The target is a DUF473 domain-containing protein from Archaea, or possibly one domain of it: MYALTCITPRAYKELLTQGIKTFELRSAHNINSLTQVDVGEAVFITCKTGEDMTRETEGIIAIVKSASVHNTRQAMDFDEYEITTARVQLALVNTAKVKDVVRPETGKGVSVELEKVTYYRIS

The starting design was a 67-residue minibinder: QRRRFPMIVVELPRGGRLYVDVFSGDDDDPPLSAAELSPDAVLLEIPEGMTFEDVVREALAEARRRQ

Modelled complex:
């Protein structure tokens, strides 16, 4: 399960208390994780960094209700650049504890294996 | 309300990409700590009053410095 990490305590609490939240994602690591997850799939939400996550870390299991990642190529003078915007609507399923953390070498998203939790997709 | 800017991506002339994470202080996911920054990510702190155009110029300048 891919994780969205470094989420602010405010955003975490909003999801936890309201059961649904649209996130504005700006970090390269979370946008990269989001591009690998389809609508109806689950993600793990934590305020921790991928490095600070441990077997005892609690977080939110959420289902992706909608997601948009847009890359738009722009120009300034003779240089080109891209802008990326990402929004994801997440619905709370449950909370869970981390069983294991998978840290890829090359800036790919952080993944977790969770302790004995039942979750399901919402399409 | 603080202004939010999109993430900027610059392709490097020798290949690879520079990701510019823009921090506003009220983001749902603030930029990574140094321990989680990828080699291709740059943290730019944006002074108040800086326009998006100014941020793009700084990002392009940083990409040129990394050639």
């Amino acid at each position: 399960m891919y994780a969205l990490t470094c989420i602010t305590p405010r955003a975490y609490k909003e999801l936890l208390t309201q059961g649904i939240k649209t996130f504005e994602l700006r970090s390269a690591h979370n946008i990269n994780s989001l591009t690998q997850v389809d609508v109806g799939e689950a993600v793990f939400i934590t305020c921790k960094t991928g490095e600070d996550m441990t077997r005892e870390t609690e977080g939110i299991i959420a289902i992706v209700k909608s997601a948009s990642v847009h890359n738009t190529r722009q120009a300034m003078d003779f240089d080109e650049y891209e802008i990326t915007t990402a929004r994801v609507q997440l619905a709370l399923v449950n909370t869970a504890k981390v069983k294991d953390v998978v840290r890829p070498e090359t800036g790919k998203g952080v993944s977790v294996e969770l302790e004995k939790v039942t979750y399901y997709r919402i399409s | 309300q603080r202004r939010r800017f999109p993430m900027i991506v610059v392709e490097l002339p020798r290949g690879g990409r520079l990701y510019v994470d823009v921090f506003s202080g009220d983001d749902d996911d603030p930029p990574l700590s140094a321990a989680e920054l990828s080699p291709d990510a740059v943290l730019l702190e944006i002074p108040e009053g800086m326009t998006f155009e100014d941020v793009v110029r700084e990002a392009l300048a940083e990409a040129r410095r990394r050639q």

The site had two main parts. On one side, the binder's first strand paired with the target's strand at Glu82 and Thr84, while a binder helix lay against the target's Met76, Asp79 and Tyr81. On the other, an acidic binder loop reached across the target's Thr8, Arg10 and the stretch from Lys21 to Asn30. All structures and outcomes here were computed rather than measured, with each effect taken from comparing how predicted interfaces scored. Mutations are always in the binder, and each mutant was compared with the baseline, the best design up to that point.

The first mutant, Asp26 to Ser, Phe52 to Tyr and Leu60 to Asn, ranked worse than the start. It could not be placed reliably on the target. Phe52 had rested against the target's Ile83, and Leu60 against its Met76 and Asp79, so making both more polar may have spoiled the helix's greasy face.

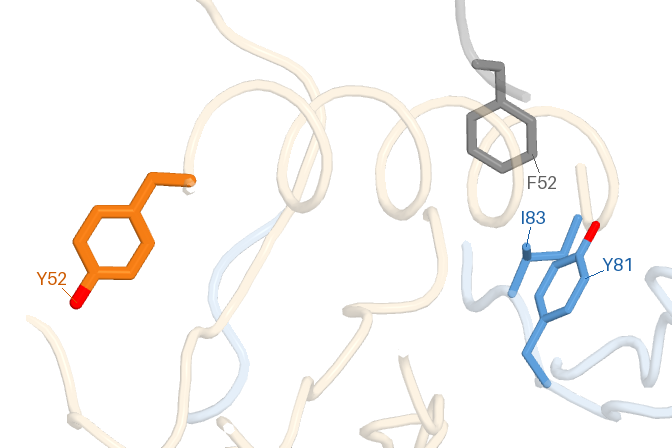
Phe52 to Tyr, laid onto the earlier pose near the target's Tyr81 and Ile83, with the old side chain gray, the new one orange and target residues blue. Dashes in these pictures mark polar contacts in a single prediction; the text goes by what most predictions agree on, which may be fewer bonds.

Pro6 to Ala, Met7 to Leu and Glu11 to Ile also scored below the start, with no dependable pose. Pro6 had touched the target's Ile83, and Met7 had sat among its Ala28, Ile31 and Thr84. Isoleucine could not keep Glu11's salt bridge to the target's Arg73, one possible cause.

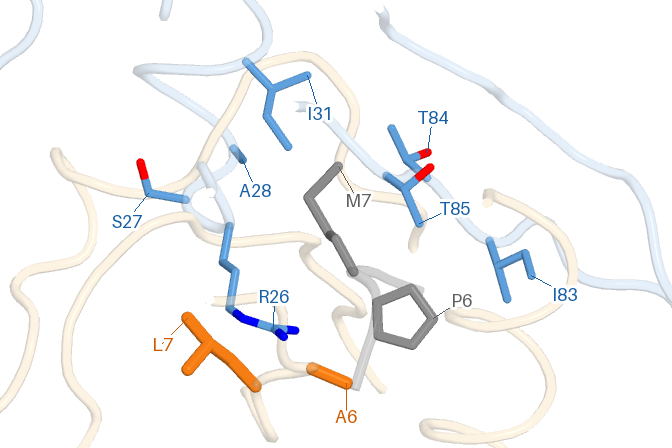
Met7 to Leu and Pro6 to Ala, laid onto the earlier pose by the target's Ala28, Ile31, Ile83 and Thr84.

Met7 to Leu, Asp28 to Glu and Ala41 to Ile ranked better and became the baseline. Leu7 kept all of methionine's contacts, and Ile41, on the third strand, reached the target's Ala28, which may have filled out that hydrophobic patch. Glu28 held on to the target's Thr8, Lys21 and Glu24, but lost its salt bridge to Arg10 and came near the like-charged Glu14.

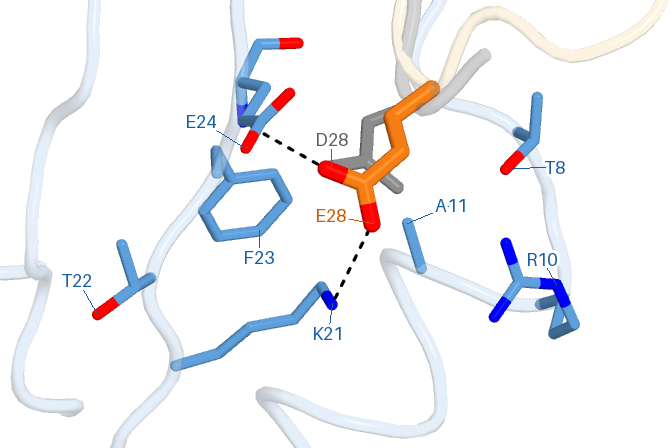
Asp28 to Glu among the target's Thr8, Arg10, Lys21 and Glu24.

Arg17 to Lys, Pro30 to Met and Leu32 to Thr scored about level with the baseline and were not kept. Unlike proline, Met30 has a backbone NH, and it formed a backbone hydrogen bond with the target's Cys6. Glu28 also regained the target's Arg10. Perhaps offsetting this, Lys17 lost the salt bridge to the target's Glu82, and Thr32 kept His29 but not Cys6 or Thr49.

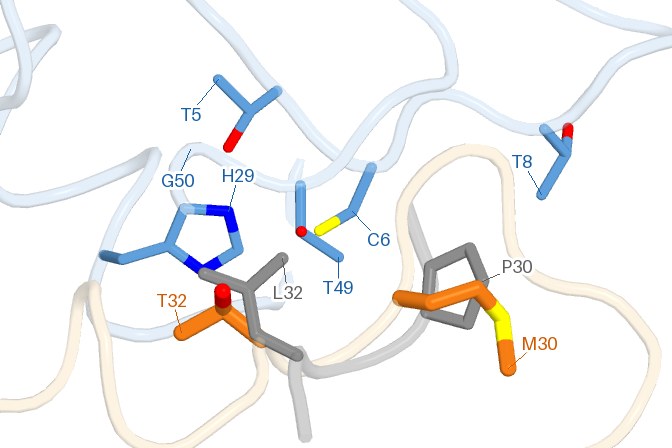
Leu32 to Thr and Pro30 to Met beside the target's Cys6, Thr8, His29 and Thr49.

With Phe5 to Glu and Asp21 to Glu, the design ranked far worse. Its position on the target became uncertain. Asp21 had fitted against the target's Ser27 and hydrogen-bonded to the backbone of Ala28, an arrangement a longer side chain might not manage. Phe5 had only grazed the target's Arg26.

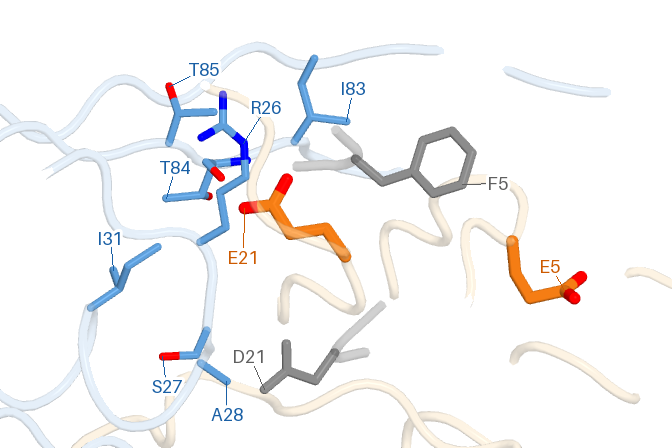
Asp21 to Glu and Phe5 to Glu, laid onto the earlier pose near the target's Arg26, Ser27 and Ala28.

Pro30 to Lys with Glu53 to Arg left the ranking essentially unchanged, and the baseline stayed. Lys30 made the same backbone bond to the target's Cys6 as methionine had, suggesting that the bond depended on removing proline. Arg53 touched the target's Met76 as glutamate had, while the binder's Arg57 lost that contact.

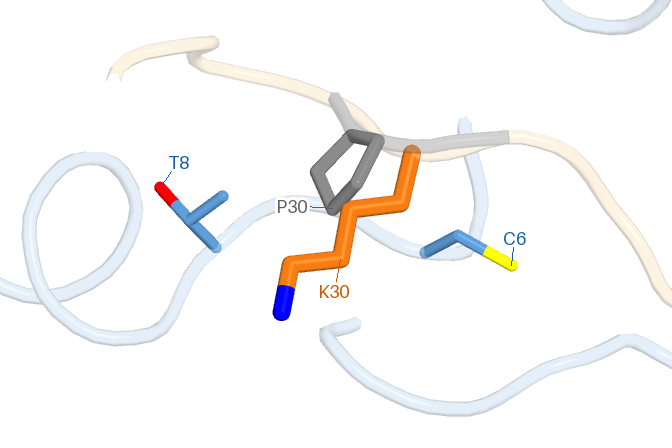
Pro30 to Lys next to the target's Cys6 and Thr8.

Val9 to Leu, Glu11 to Asp, Arg17 to Lys and Pro30 to Met scored above the baseline and replaced it. Met30 again bonded to the target's Cys6, and Glu28 recovered Arg10. Leu9 kept the backbone pairing with the target's Glu82, Asp11 kept the bridge to Arg73, and this time Lys17 bridged to Glu82. Lys17 and Met30 had already appeared in a neutral mutant, which points toward positions 9 and 11, though neither was isolated.

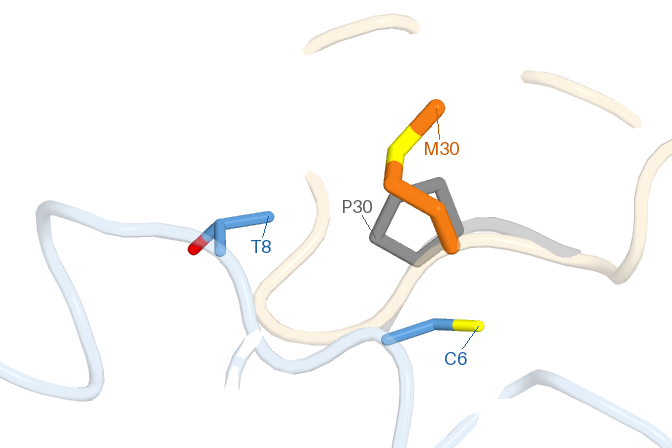
Pro30 to Met alongside the target's Cys6 and Thr8.

Asp11 to Glu and Glu28 to Trp ranked far worse. Glu11 still paired with the target's Arg73. Trp28 kept the backbone bonds to the target's Thr8 and lay across Ala11, Lys21, Phe23 and Glu24, but gave up the salt bridges to Arg10 and Lys21. Bulk was probably a poor substitute for negative charge beside those basic residues.

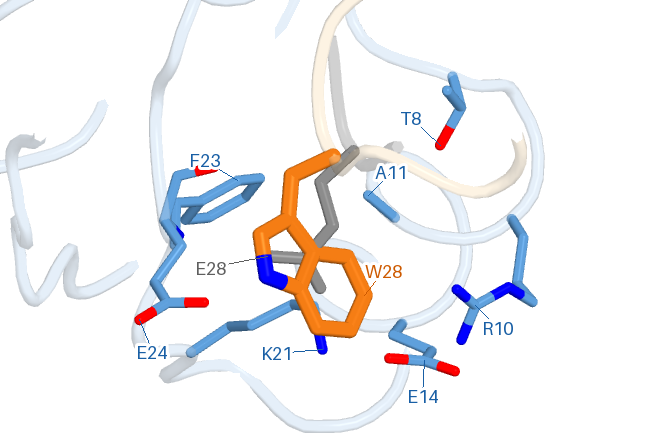
Glu28 to Trp among the target's Arg10, Ala11, Lys21, Phe23 and Glu24.

Leu32 to Thr, Leu43 to Ala and Leu60 to Met ranked better, and all were carried forward. Leu60 had by then been touching only the target's Asp79, whereas the longer, flexible Met60 also reached Met76 and Tyr81, a plausible source of the gain. Thr32 stayed against the target's His29, and position 43 remained off the interface. Elsewhere, the binder's Asp26, Ser33 and Glu36 gained polar contacts with the target's Arg10, Glu51 and Arg103, respectively.

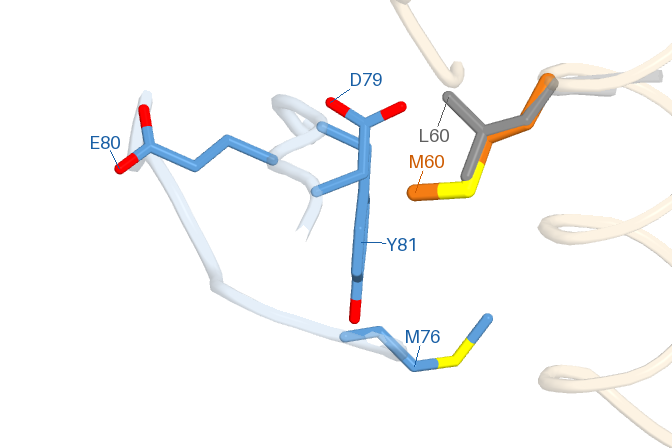
Leu60 to Met against the target's Met76, Asp79 and Tyr81.

Phe5 to His, Leu9 to Val, Asp11 to Glu and Thr32 to Leu scored far below the baseline. His5, Val9 and Leu32 preserved their predecessors' contacts, but Glu11 no longer held the target's Arg73. The binder's Glu36 also lost the target's Arg103. These lost charge pairs may have contributed, though the contacts only partly explain so large a drop.

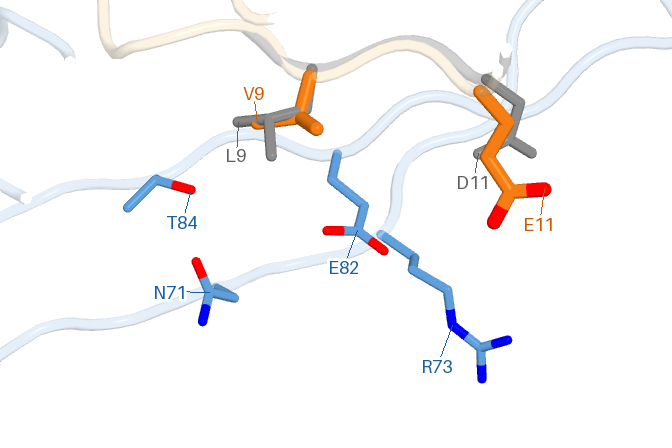
Leu9 to Val and Asp11 to Glu near the target's Arg73 and Glu82.

Phe5 to Pro, Leu9 to Val and Asp11 to Ala likewise ranked far worse. No trustworthy complex emerged. Alanine cannot form a salt bridge with the target's Arg73, and proline may have distorted the backbone that had hydrogen-bonded to the target's Arg26.

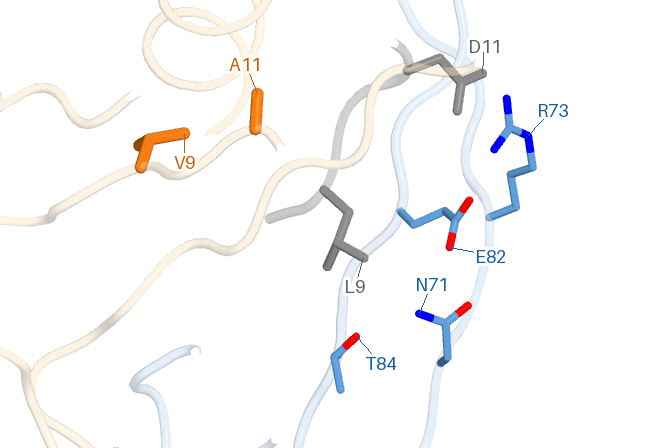
Leu9 to Val and Asp11 to Ala, laid onto the earlier pose by the target's Arg73 and Glu82.

Asp27 to Leu, Asp29 to Ser and Ala35 to Val fell far below the baseline. The model found no convincing placement. Asp27 had bridged to the target's Arg26, while Asp29 had hydrogen-bonded to the backbone of Arg26 and Ser27 and to the side chains of Ser27 and Asn30. A serine hydroxyl could hardly replace that carboxylate network, so the loop may have lost its anchor.

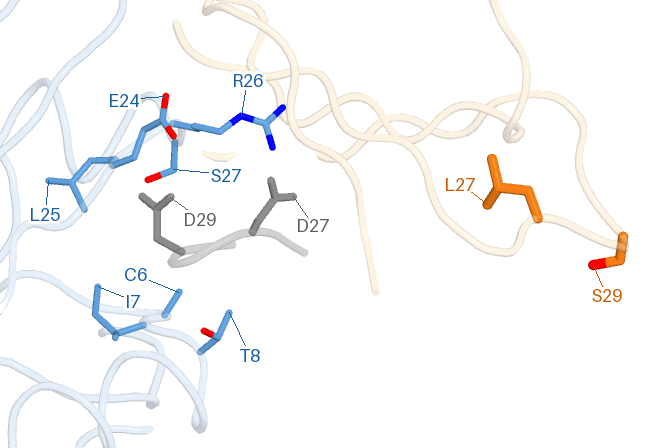
Asp29 to Ser and Asp27 to Leu, laid onto the earlier pose by the target's Thr8, Leu25, Arg26 and Ser27.

Ala35 to Ser, Phe52 to Ser and Arg64 to Met ranked worse. Ser35 gained a hydrogen bond to the target's Glu51, but the helix lost both Phe52's contact with the target's Tyr81 and Arg64's salt bridge to Asp79. Those losses probably outweighed the new bond.

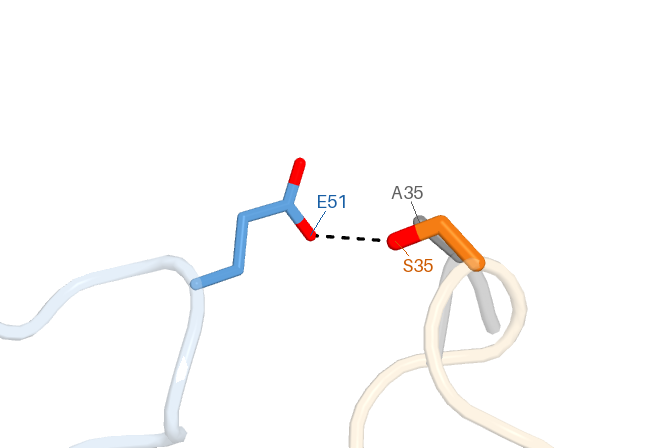
Ala35 to Ser beside the target's Glu51.

Phe5 to Ala, Asp11 to Glu, Asp21 to Ser and Asp29 to Thr scored far below the baseline, leaving the pose unresolved. Asp21 and Asp29 had both bonded to the backbone of the target's Arg26 to Ala28 stretch. Small hydroxyl side chains may have been unable to stand in for them, although the other mutations could share the blame.

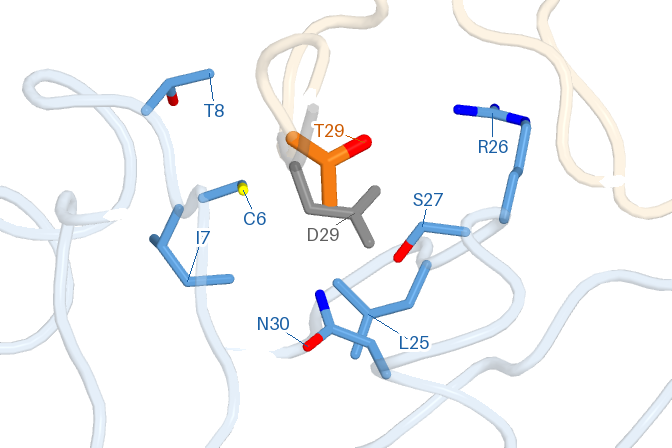
Asp29 to Thr near the target's Leu25, Arg26, Ser27 and Asn30.

Asp11 to Glu, Ser33 to His and Met60 to Trp ranked worse. Trp60 kept methionine's contacts and added a hydrogen bond to the backbone of the target's Glu80. However, Glu11 lost the target's Arg73, His33 lost its Glu51, and the binder's Glu36 let go of the backbone at Gly50 and Glu51. Any benefit from tryptophan may have been masked.

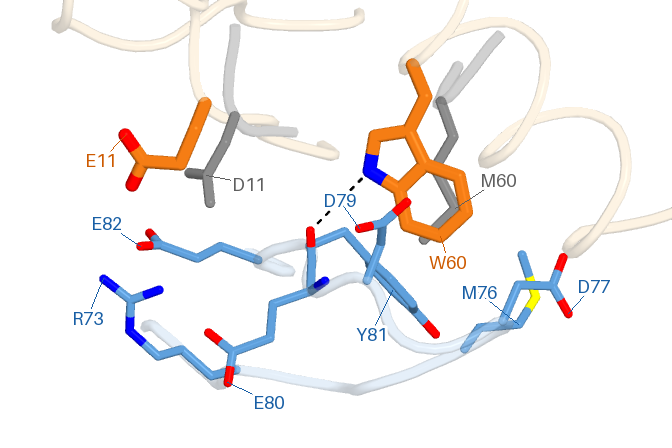
Met60 to Trp and Asp11 to Glu by the target's Arg73, Met76, Glu80 and Glu82.

Asp40 to Asn and Ile46 to Arg scored above the baseline and took its place. Neither loop position held steady contact with the target, before or after. The binder's Leu9 settled against the target's Glu82 and its Asp26 lost Arg10, but the contacts do not explain the gain.

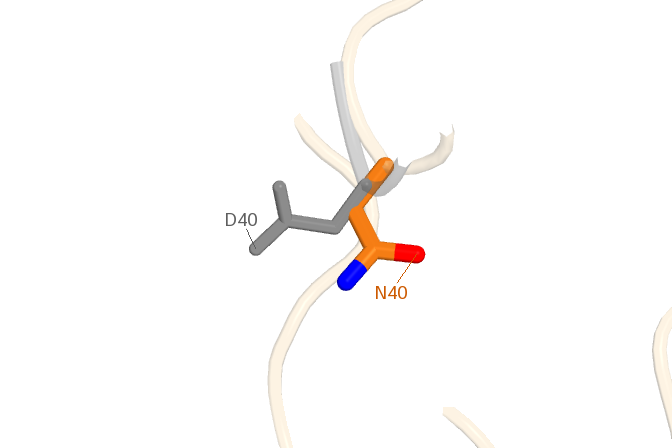
Asp40 to Asn, with no target residue close enough to be drawn.

Leu7 to Gln, Asp27 to Ser and Glu36 to Arg ranked worse. Gln7 kept the backbone pairing with the target's Thr84 and still touched Ile31, but no longer nestled against Ala28 or Thr84, as might be expected of a polar group in a hydrophobic spot. Arg36 lost glutamate's hydrogen bonds to the backbone of the target's Gly50 and Glu51. Ser27 gained a backbone bond to the target's Thr8, apparently too little to compensate.

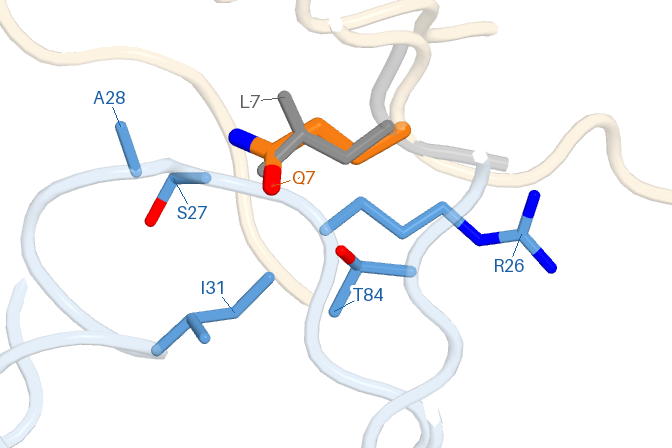
Leu7 to Gln among the target's Ala28, Ile31 and Thr84.

The best design was therefore the baseline completed by Asn40 and Arg46. It also carried Leu7, Leu9, Asp11, Lys17, Glu28, Met30, Thr32, Ile41, Ala43 and Met60, and it ranked far better than the start, with a confidently predicted interface.

Its sequence was: QRRRFPLILVDLPRGGKLYVDVFSGDDEDMPTSAAELSPNIVALERPEGMTFEDVVREAMAEARRRQ

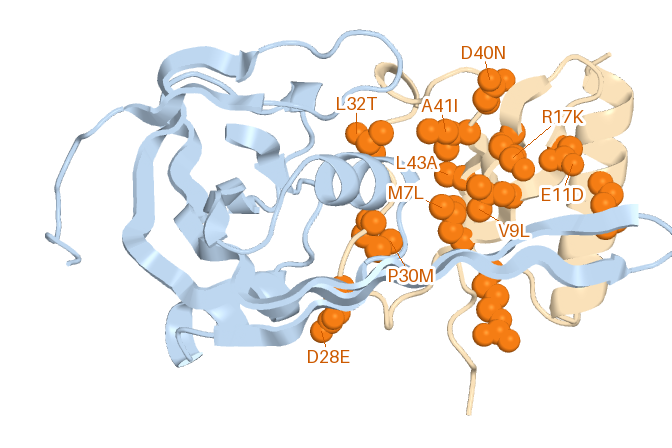
The final complex, with the target pale blue, the binder pale orange and side chains that differ from the start as orange spheres.

Because mutations always came in groups, the lessons for single positions are inferences. The predictions favored a binder strand paired with the target's Glu82 and Thr84, with hydrophobic side chains at binder positions 7 and 41 against the target's Ala28. They favored Asp11 facing the target's Arg73, since glutamate held that bridge less consistently. In the loop, they favored Asp29 for the target's Arg26, Ser27 and Asn30, an acid at 28 for its Lys21, and a free backbone NH at 30 for its Cys6, though that bond was not enough by itself. The binder's Asp21 and Glu36 supplied further bonds to the target's backbone. On the helix, the predictions favored Phe52 and Met60 over the target's Tyr81 and Met76 patch, with Arg64 meeting Asp79.

They disfavored mutants with polar replacements at binder positions 7, 52 or 60, or without the carboxylate at 11, 28, 29 or 36. Every mutant that altered the binder's Phe5, Asp21 or Asp29 ranked far worse, so those are the residues the predictions most suggest leaving alone.